Designing a minibinder against a Rap1a immunity protein

The target is a Rap1a immunity protein domain-containing protein from Sphingomonadales.

Target sequence: MKLKVLIVLAALMGSSNLPASASDTPRFDGKALLQQCDSAEPLIAMSCWSFITGVLEGSLATSAAREEKPIICLPEVYSQRMIRDSVLAWIRLNEQYQPLSSGPLVTQAMRRQFPCNSD

Starting binder: MEEYLAQVKAKIEAMLARGILVEKEDVDEIIGKLRGKFPSEEARKRIEELKEELYRIVEEAAQ

Predicted structure:
């Protein structure tokens, strides 16, 4: 009993120091996202808009499904343009994060631009 | 051109059907890109007609 628990705890605590997916270059990183958002092609620009909305909806749906408080808190009055512009402005100002995968990057931008207060 | 314009309209309609609010300013941005992509006089007329149609669609969706 105790030995099995210790083995399980050691396995969990012995998590690799190697970054998961460190060898995987994201195929859709923040630079690629910004290229879509800045595209002169209307259909490509709208794909950027749909991606950002999808990340937001996925985050909210995940929190709701887990019965947890959301990590992104939108103001009472908002538009999709306001959300996109805020997220993209943050990403442009934080060039050091642009090599990250776009999903996590957009999530982080939204957490910074639309934080949840301690309520 | 007409196929591309139809795809643009369909994508905006799909976004609205998902409950994504698309505003007139978003339409203006897309129209600006279309004017750059299709600069001919014939295209200008068609793009203006599309703009007016999209304005109606997004205004009705906002109700």
């Amino acid at each position: 009993m105790k030995l099995k628990v210790l083995i399980v705890l050691a396995a969990l605590m012995g998590s690799s120091n190697l970054p998961a997916s460190a060898s995987d270059t994201p195929r859709f990183d923040g630079k690629a996202l910004l290229q879509q958002c800045d595209s002169a092609e209307p259909l490509i620009a709208m794909s950027c808009w749909s991606f950002i909305t999808g990340v937001l909806e996925g985050s909210l749906a995940t929190s709701a499904a887990r019965e947890e408080k959301p990590i992104i808190c939108l103001p009472e009055v908002y538009s999709q343009r306001m959300i996109r512009d805020s997220v993209l402005a943050w990403i442009r100002l934080n060039e050091q994060y642009q090599p990250l995968s776009s999903g996590p990057l957009v999530t982080q931008a939204m957490r910074r631009q639309f934080p949840c207060n301690s309520d | 051109m007409e196929e591309y314009l139809a795809q643009v309209k369909a994508k905006i309609e799909a976004m609205l059907a998902r409950g994504i609010l698309v505003e007139k300013e978003d339409v203006d941005e897309i129209i600006g890109k279309l004017r750059g992509k299709f600069p001919s006089e014939e295209a200008r007329k068609r793009i203006e007609e599309l703009k007016e149609e999209l304005y109606r669609i997004v205004e009705e969706a906002a109700q």

All the structures and outcomes here are computed predictions, and none is a laboratory measurement.

Round 1. We change E29→I and L34→V in the binder's second helix, and predicted binding is stronger. E29 lay against target W49 and formed a salt bridge with R81; isoleucine gives up the bridge and packs against both. The smaller V34 still touches target P42. Nearby, binder E23 gains contact with target S79 and a hydrogen bond to the Q80 backbone. We cannot yet divide the credit, and both changes enter the working design.

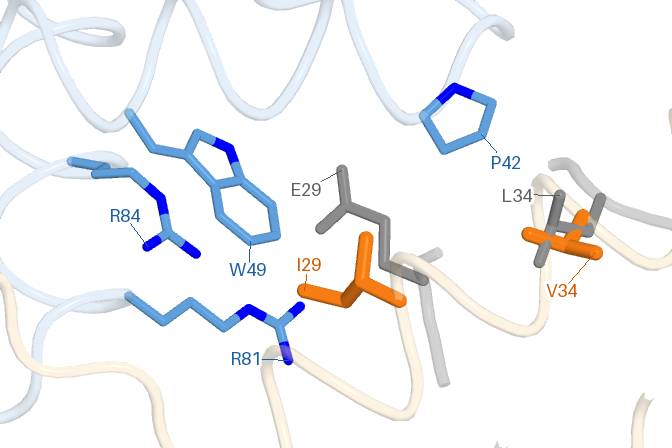
E29→I and L34→V beside target P42, W49, R81 and R84, with old side chains gray, new ones orange and target residues blue. Only one of the repeated predictions is pictured each time, with dashes for its possible hydrogen bonds; the discussion ignores those that don't recur across predictions.

Round 2. L21→I, in the binder's loop, is predicted to be neutral. Leucine rested on target Q80, which isoleucine only grazes, and binder E23 and E25 also lose contacts. These losses do not explain the unchanged outcome. We keep leucine.

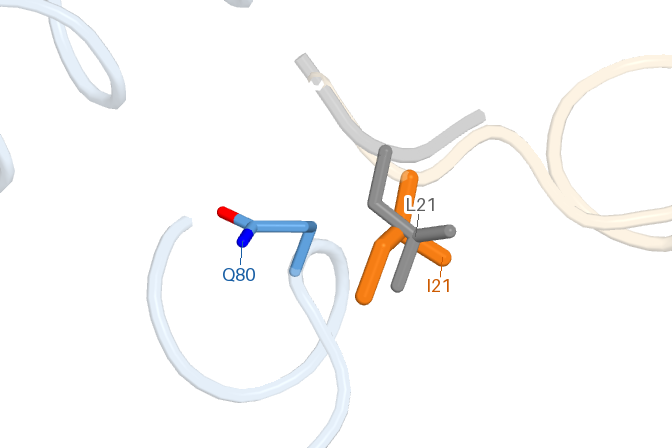
L21→I beside target Q80.

Round 3. With I29→E, the design is predicted to bind worse. Glutamate keeps target W49 and forms a salt bridge with R84, but loses the packing on R81, and the binder's loop sheds contacts. In this setting, nonpolar packing seems worth more than the charge pair. I29 stays.

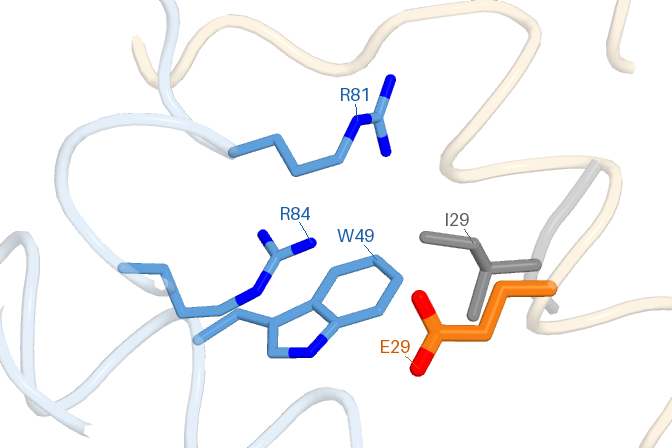
I29→E with target W49, R81 and R84.

Round 4. Next come Y4→R in the first helix and E25→D in the second, and predicted binding is much weaker. Tyrosine hydrogen-bonded to target E41 and covered P42 and L43, whereas arginine finds no stable partner. Aspartate, a carbon shorter than glutamate, loses the salt bridge to target R81. Either could be responsible, and neither is kept.

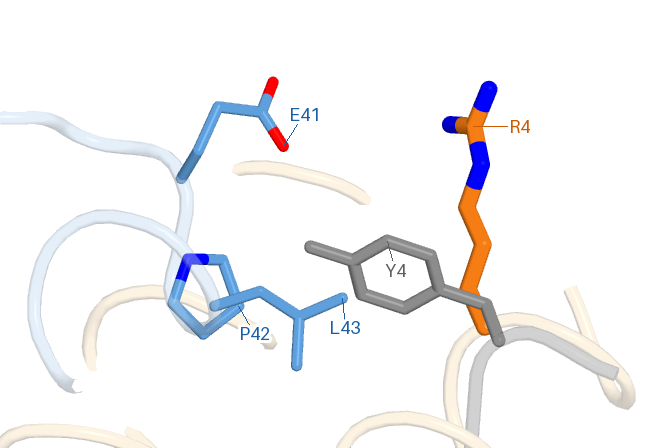
Y4→R near target E41, P42 and L43.

Round 5. K11→H, in the first helix, is predicted to be deleterious. Both side chains lie against target L43 and M46, so the local contacts offer no explanation, although binder E23 does let go of target S79 and Q80. Lysine remains.

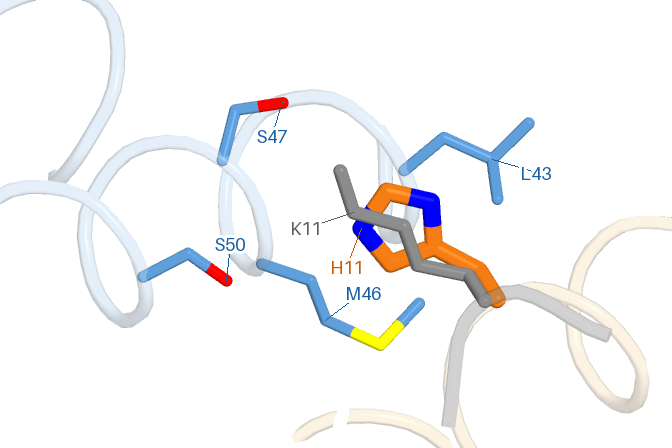
K11→H among target L43, M46, S47 and S50.

Round 6. Together, E23→Q in the loop and D26→E in the second helix make predicted binding much weaker. Glutamine keeps the hydrogen bond to target Q80's backbone but leaves S79. E26 retains aspartate's contacts with target W49 and R84 and adds a hydrogen bond to R81's backbone. Removing a negative charge near the target's arginines may be the cost, but the pair leaves that open. We drop both.

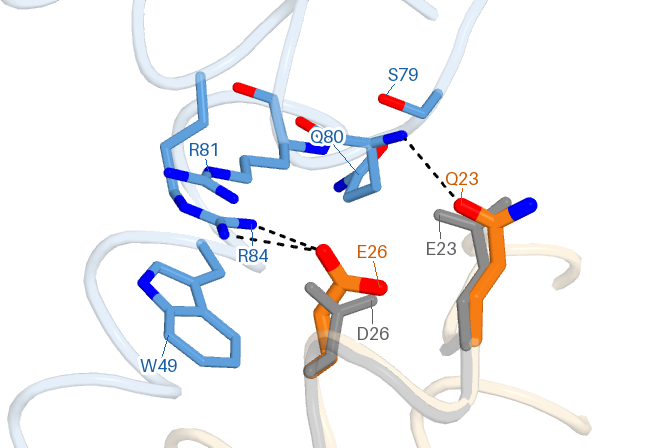
E23→Q and D26→E with target W49, S79, Q80, R81 and R84.

Round 7. We try E23→S alone, and it is predicted to bind much worse. Short, uncharged serine holds neither target S79 nor Q80, and binder L21 slips off Q80 too. This suggests that glutamate anchors the loop, and we retain it.

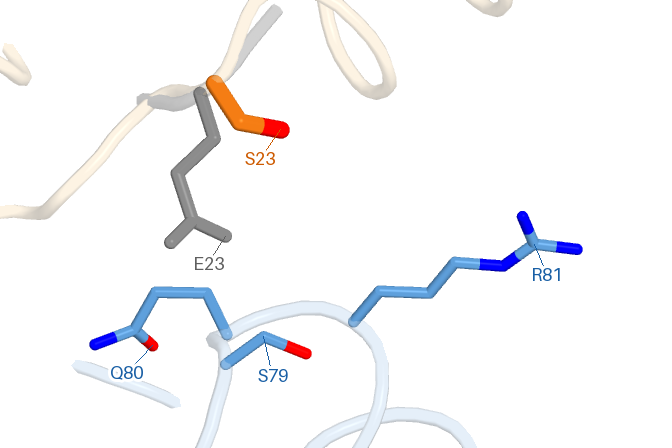
E23→S near target S79, Q80 and R81.

Round 8. E25→G with I29→V is predicted to be strongly deleterious. Glycine removes the salt bridge to target R81, and valine still meets W49 but no longer reaches R81. Both thus withdraw from the same arginine, and glycine may also loosen the second helix. The working design stands.

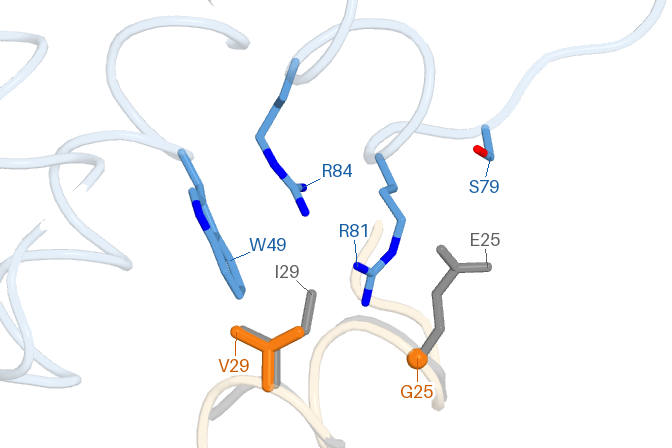
E25→G and I29→V with target W49, S79, R81 and R84.

Round 9. For D26→A and K33→R, both in the second helix, predicted binding is much weaker. D26 paired with target R84, while K33 lay across A40, P42 and A45 and hydrogen-bonded to the S39 backbone. The variant cannot be placed reliably on the target, so we have no new contacts to interpret, and we discard it.

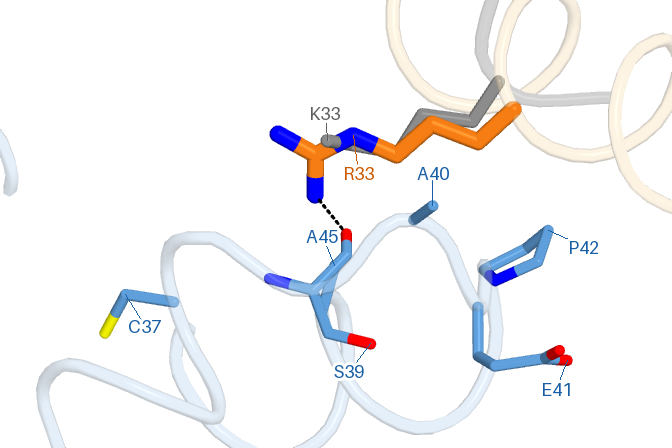
K33→R beside target S39, A40, P42 and A45.

Round 10. Q7→W, M15→L, D26→Q and K33→Y, spread over the first two helices, are predicted to bind much worse. Q7 touched target L43, M15 lay on M46 and W49, and the D26 charge and K33 amine are again removed. The new aromatic rings might crowd the interface, but without a trustworthy pose that is a guess. None is adopted.

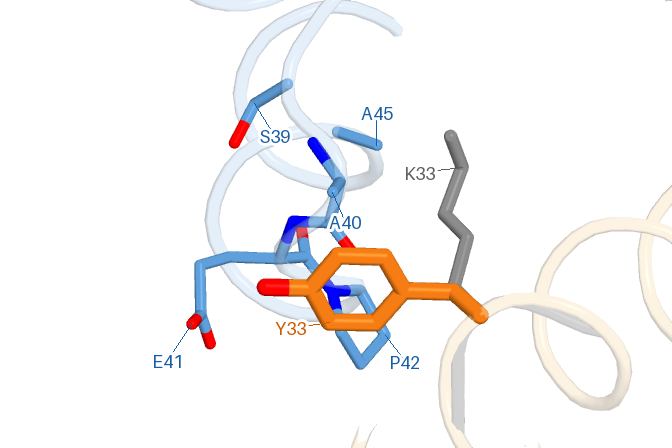
K33→Y near target S39, A40, P42 and A45, with the variant laid onto the earlier design's pose.

Round 11. We combine M15→T, E23→F, I30→Y and K37→Y, and predicted binding is far weaker. In the second helix, I30 nestled among target P42, M46 and W49, where tyrosine may be too large, and K37 paired with E41. The loop's glutamate goes as well. No dependable pose emerges to separate these effects, and we keep none of the changes.

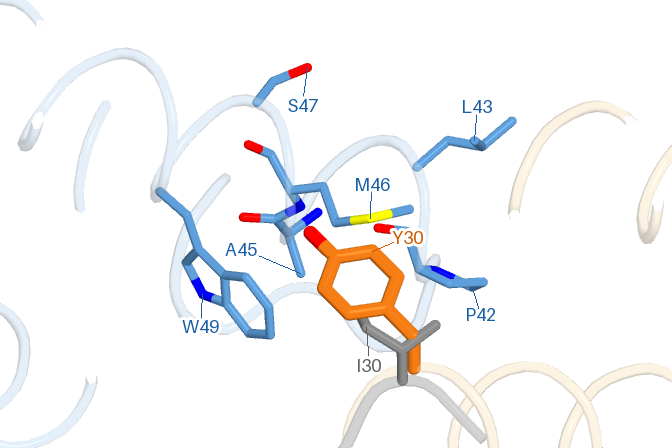
I30→Y among target P42, M46 and W49, with the variant laid onto the earlier design's pose.

Round 12. The loop change I20→T is predicted to be deleterious. Isoleucine packed against target S50 and T53; threonine leaves them and merely brushes Q80. The position seems to need more nonpolar bulk than threonine offers, so I20 stays.

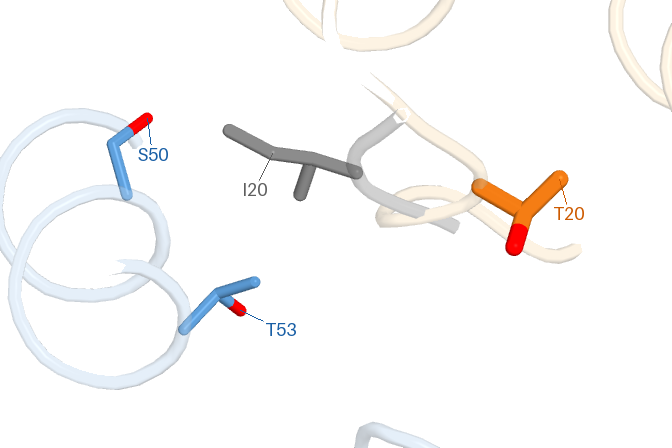
I20→T beside target S50 and T53.

Round 13. With I20→E, E23→L, V34→I and K37→F, the design is predicted to bind far worse. This puts a charge where isoleucine met target S50 and T53, removes the charges at binder positions 23 and 37, and enlarges the residue on target P42. The pose is too uncertain to assign blame, and we set the variant aside.

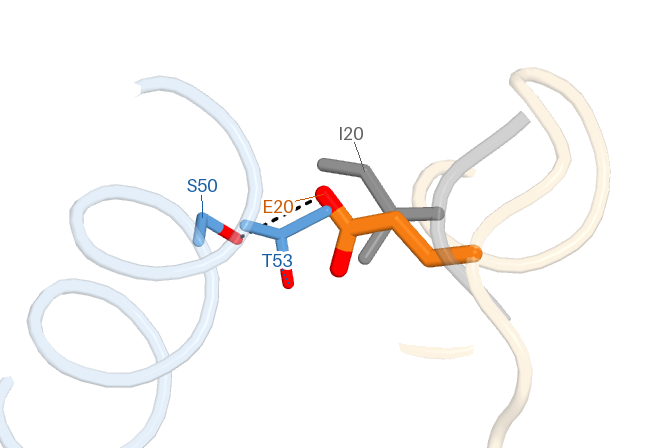
I20→E beside target S50 and T53.

Round 14. R18→H, I20→L, L21→Q and V34→F leave predicted binding much weaker. At the end of the first helix, neither R18 nor histidine has a steady partner. L20 keeps target T53 but loses S50, and F34 still touches P42. Q21 gains hydrogen bonds to target Q80, while binder E23 leaves S79 and Q80 and takes over the R81 salt bridge from E25. The new bonds apparently do not offset the disruption, and nothing carries forward.

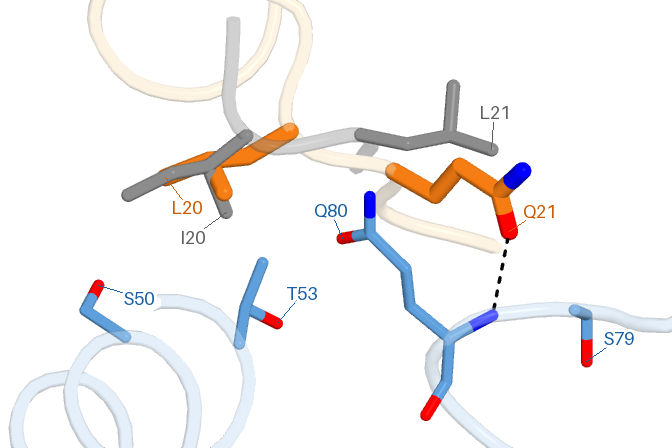
I20→L and L21→Q with target S50, T53, S79 and Q80.

Round 15. Y4→V is predicted to be beneficial. Valine gives up tyrosine's hydrogen bond to target E41 and its contact with P42, keeping only L43. Further along the first helix, binder V8 moves onto target M46, M15 reaches Q80, and R18 forms a salt bridge with E57. The smaller side chain may let the whole helix settle differently. V4 joins the working design.

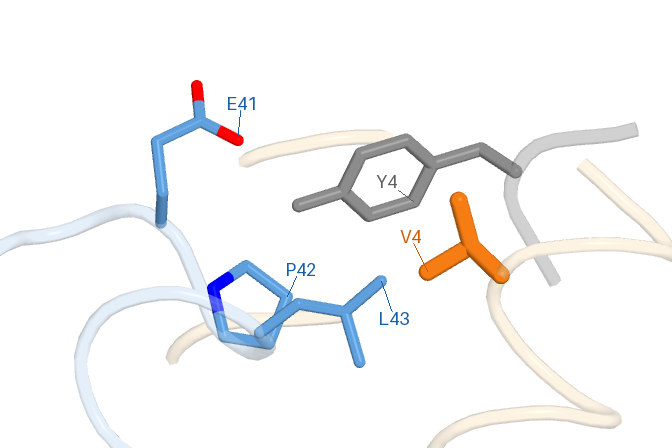
Y4→V with target E41, P42 and L43.

Round 16. Under K11→M and E23→I, predicted binding is much weaker. K11 lay on target L43 and M46, and E23, in the current working design, hydrogen-bonds to S79 and pairs with R81. Isoleucine can do neither, a plausible cause, though the variant has no reliable pose. We keep neither change.

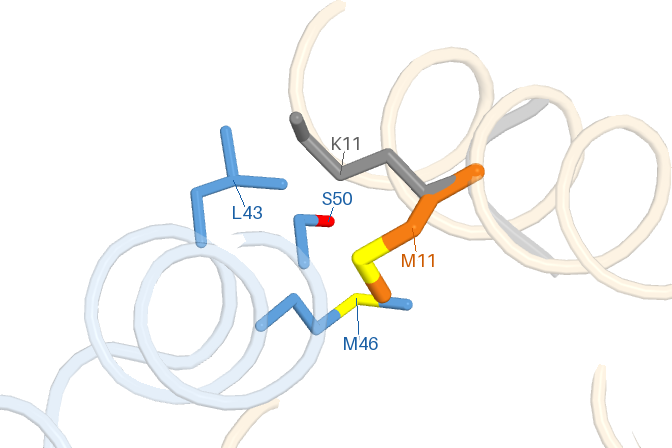
K11→M near target L43, M46 and S50, with the variant laid onto the earlier design's pose.

Round 17. E23→S with K37→M is predicted to be strongly deleterious. Serine again has no lasting contact, and methionine keeps target P42 but loses the E41 salt bridge. Binder R18 also parts from target E57. Since serine was costly alone, we cannot judge methionine, and the working design is unchanged.

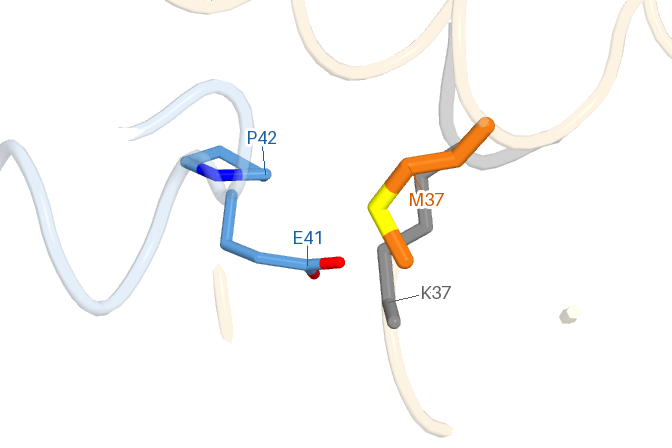
K37→M beside target E41 and P42.

Round 18. The set V8→I, E23→V, I29→F and K33→R is predicted to bind much worse. In the first helix, I8 extends from target M46 to P42 and L43. F29 stays on target W49, and R33 keeps the S39 hydrogen bond but loses A45. Valine abandons target S79 and R81, which earlier rounds make the likeliest cause. The set is dropped.

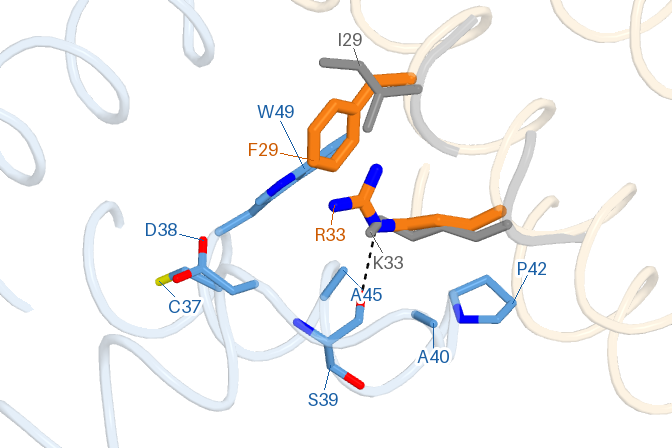
I29→F and K33→R with target S39, A40, P42, A45 and W49.

Round 19. We make M15→F, D26→S, I29→E and K33→L, and predicted binding is stronger. Phenylalanine keeps methionine's contacts with target W49 and Q80 and spreads onto S50 and T53. S26 hydrogen-bonds to target Q80, while the R84 salt bridge passes from binder position 26 to E29. Leucine loses target S39 and A45 but still covers A40 and P42. E29, unfavorable in round 3, may fit better once the neighboring negative charge is gone, though no change is isolated here. All are carried forward.

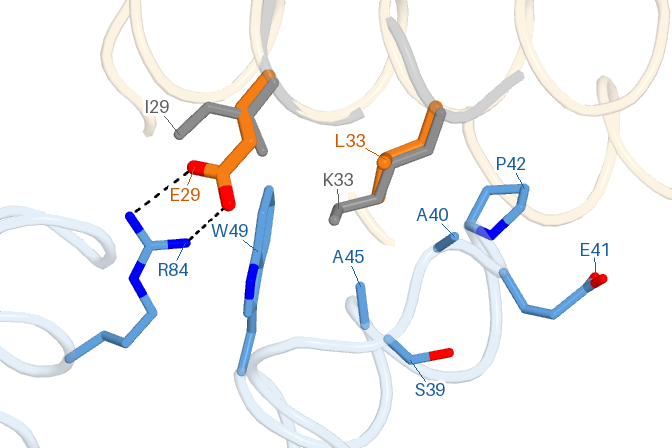
I29→E and K33→L with target S39, A40, P42, A45, W49 and R84.

This gives the best design overall, which has a confidently modelled interface and is predicted to bind far better than the start.

Final binder: MEEVLAQVKAKIEAFLARGILVEKESVDEIIGLVRGKFPSEEARKRIEELKEELYRIVEEAAQ

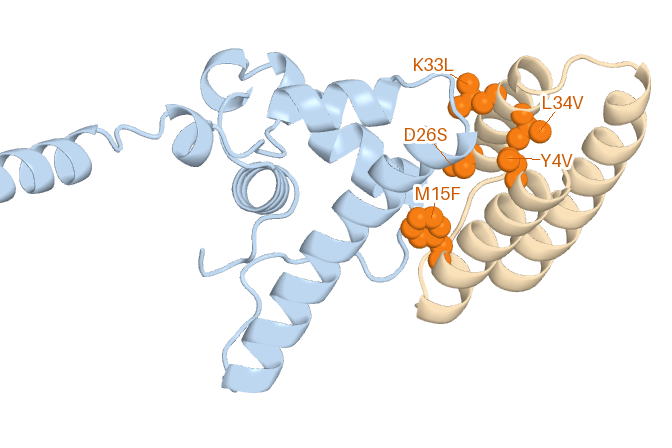
The final complex, with the target pale blue, the binder pale orange and side chains that differ from the start as orange spheres.

So what does this target want? The predictions favor nonpolar cover along its helix from P42 to T53. Binder V4, V8, I12 and the long stem of K11 meet target L43 or M46. Binder I30, L33 and V34 surround target P42, while F15 and I30 lie on W49 and I20 on T53. Single changes support valine over tyrosine at binder position 4, lysine over histidine at 11, and isoleucine over threonine at 20.

Around that patch, the predictions favor complementary charges. The clearest is binder E23, facing target S79 and R81: every variant that replaces it is predicted to bind much worse. The best design also pairs binder R18 with target E57 and K37 with E41, keeps E25 against R81, and offers R84 an acid from position 29 with serine at 26, though these features are not tested individually.

The predictions argue against replacing binder E23 or making position 20 small and polar. More tentatively, they disfavor shortening E25 or putting aromatic rings at positions 30, 33, 34 and 37, changes seen only in combinations.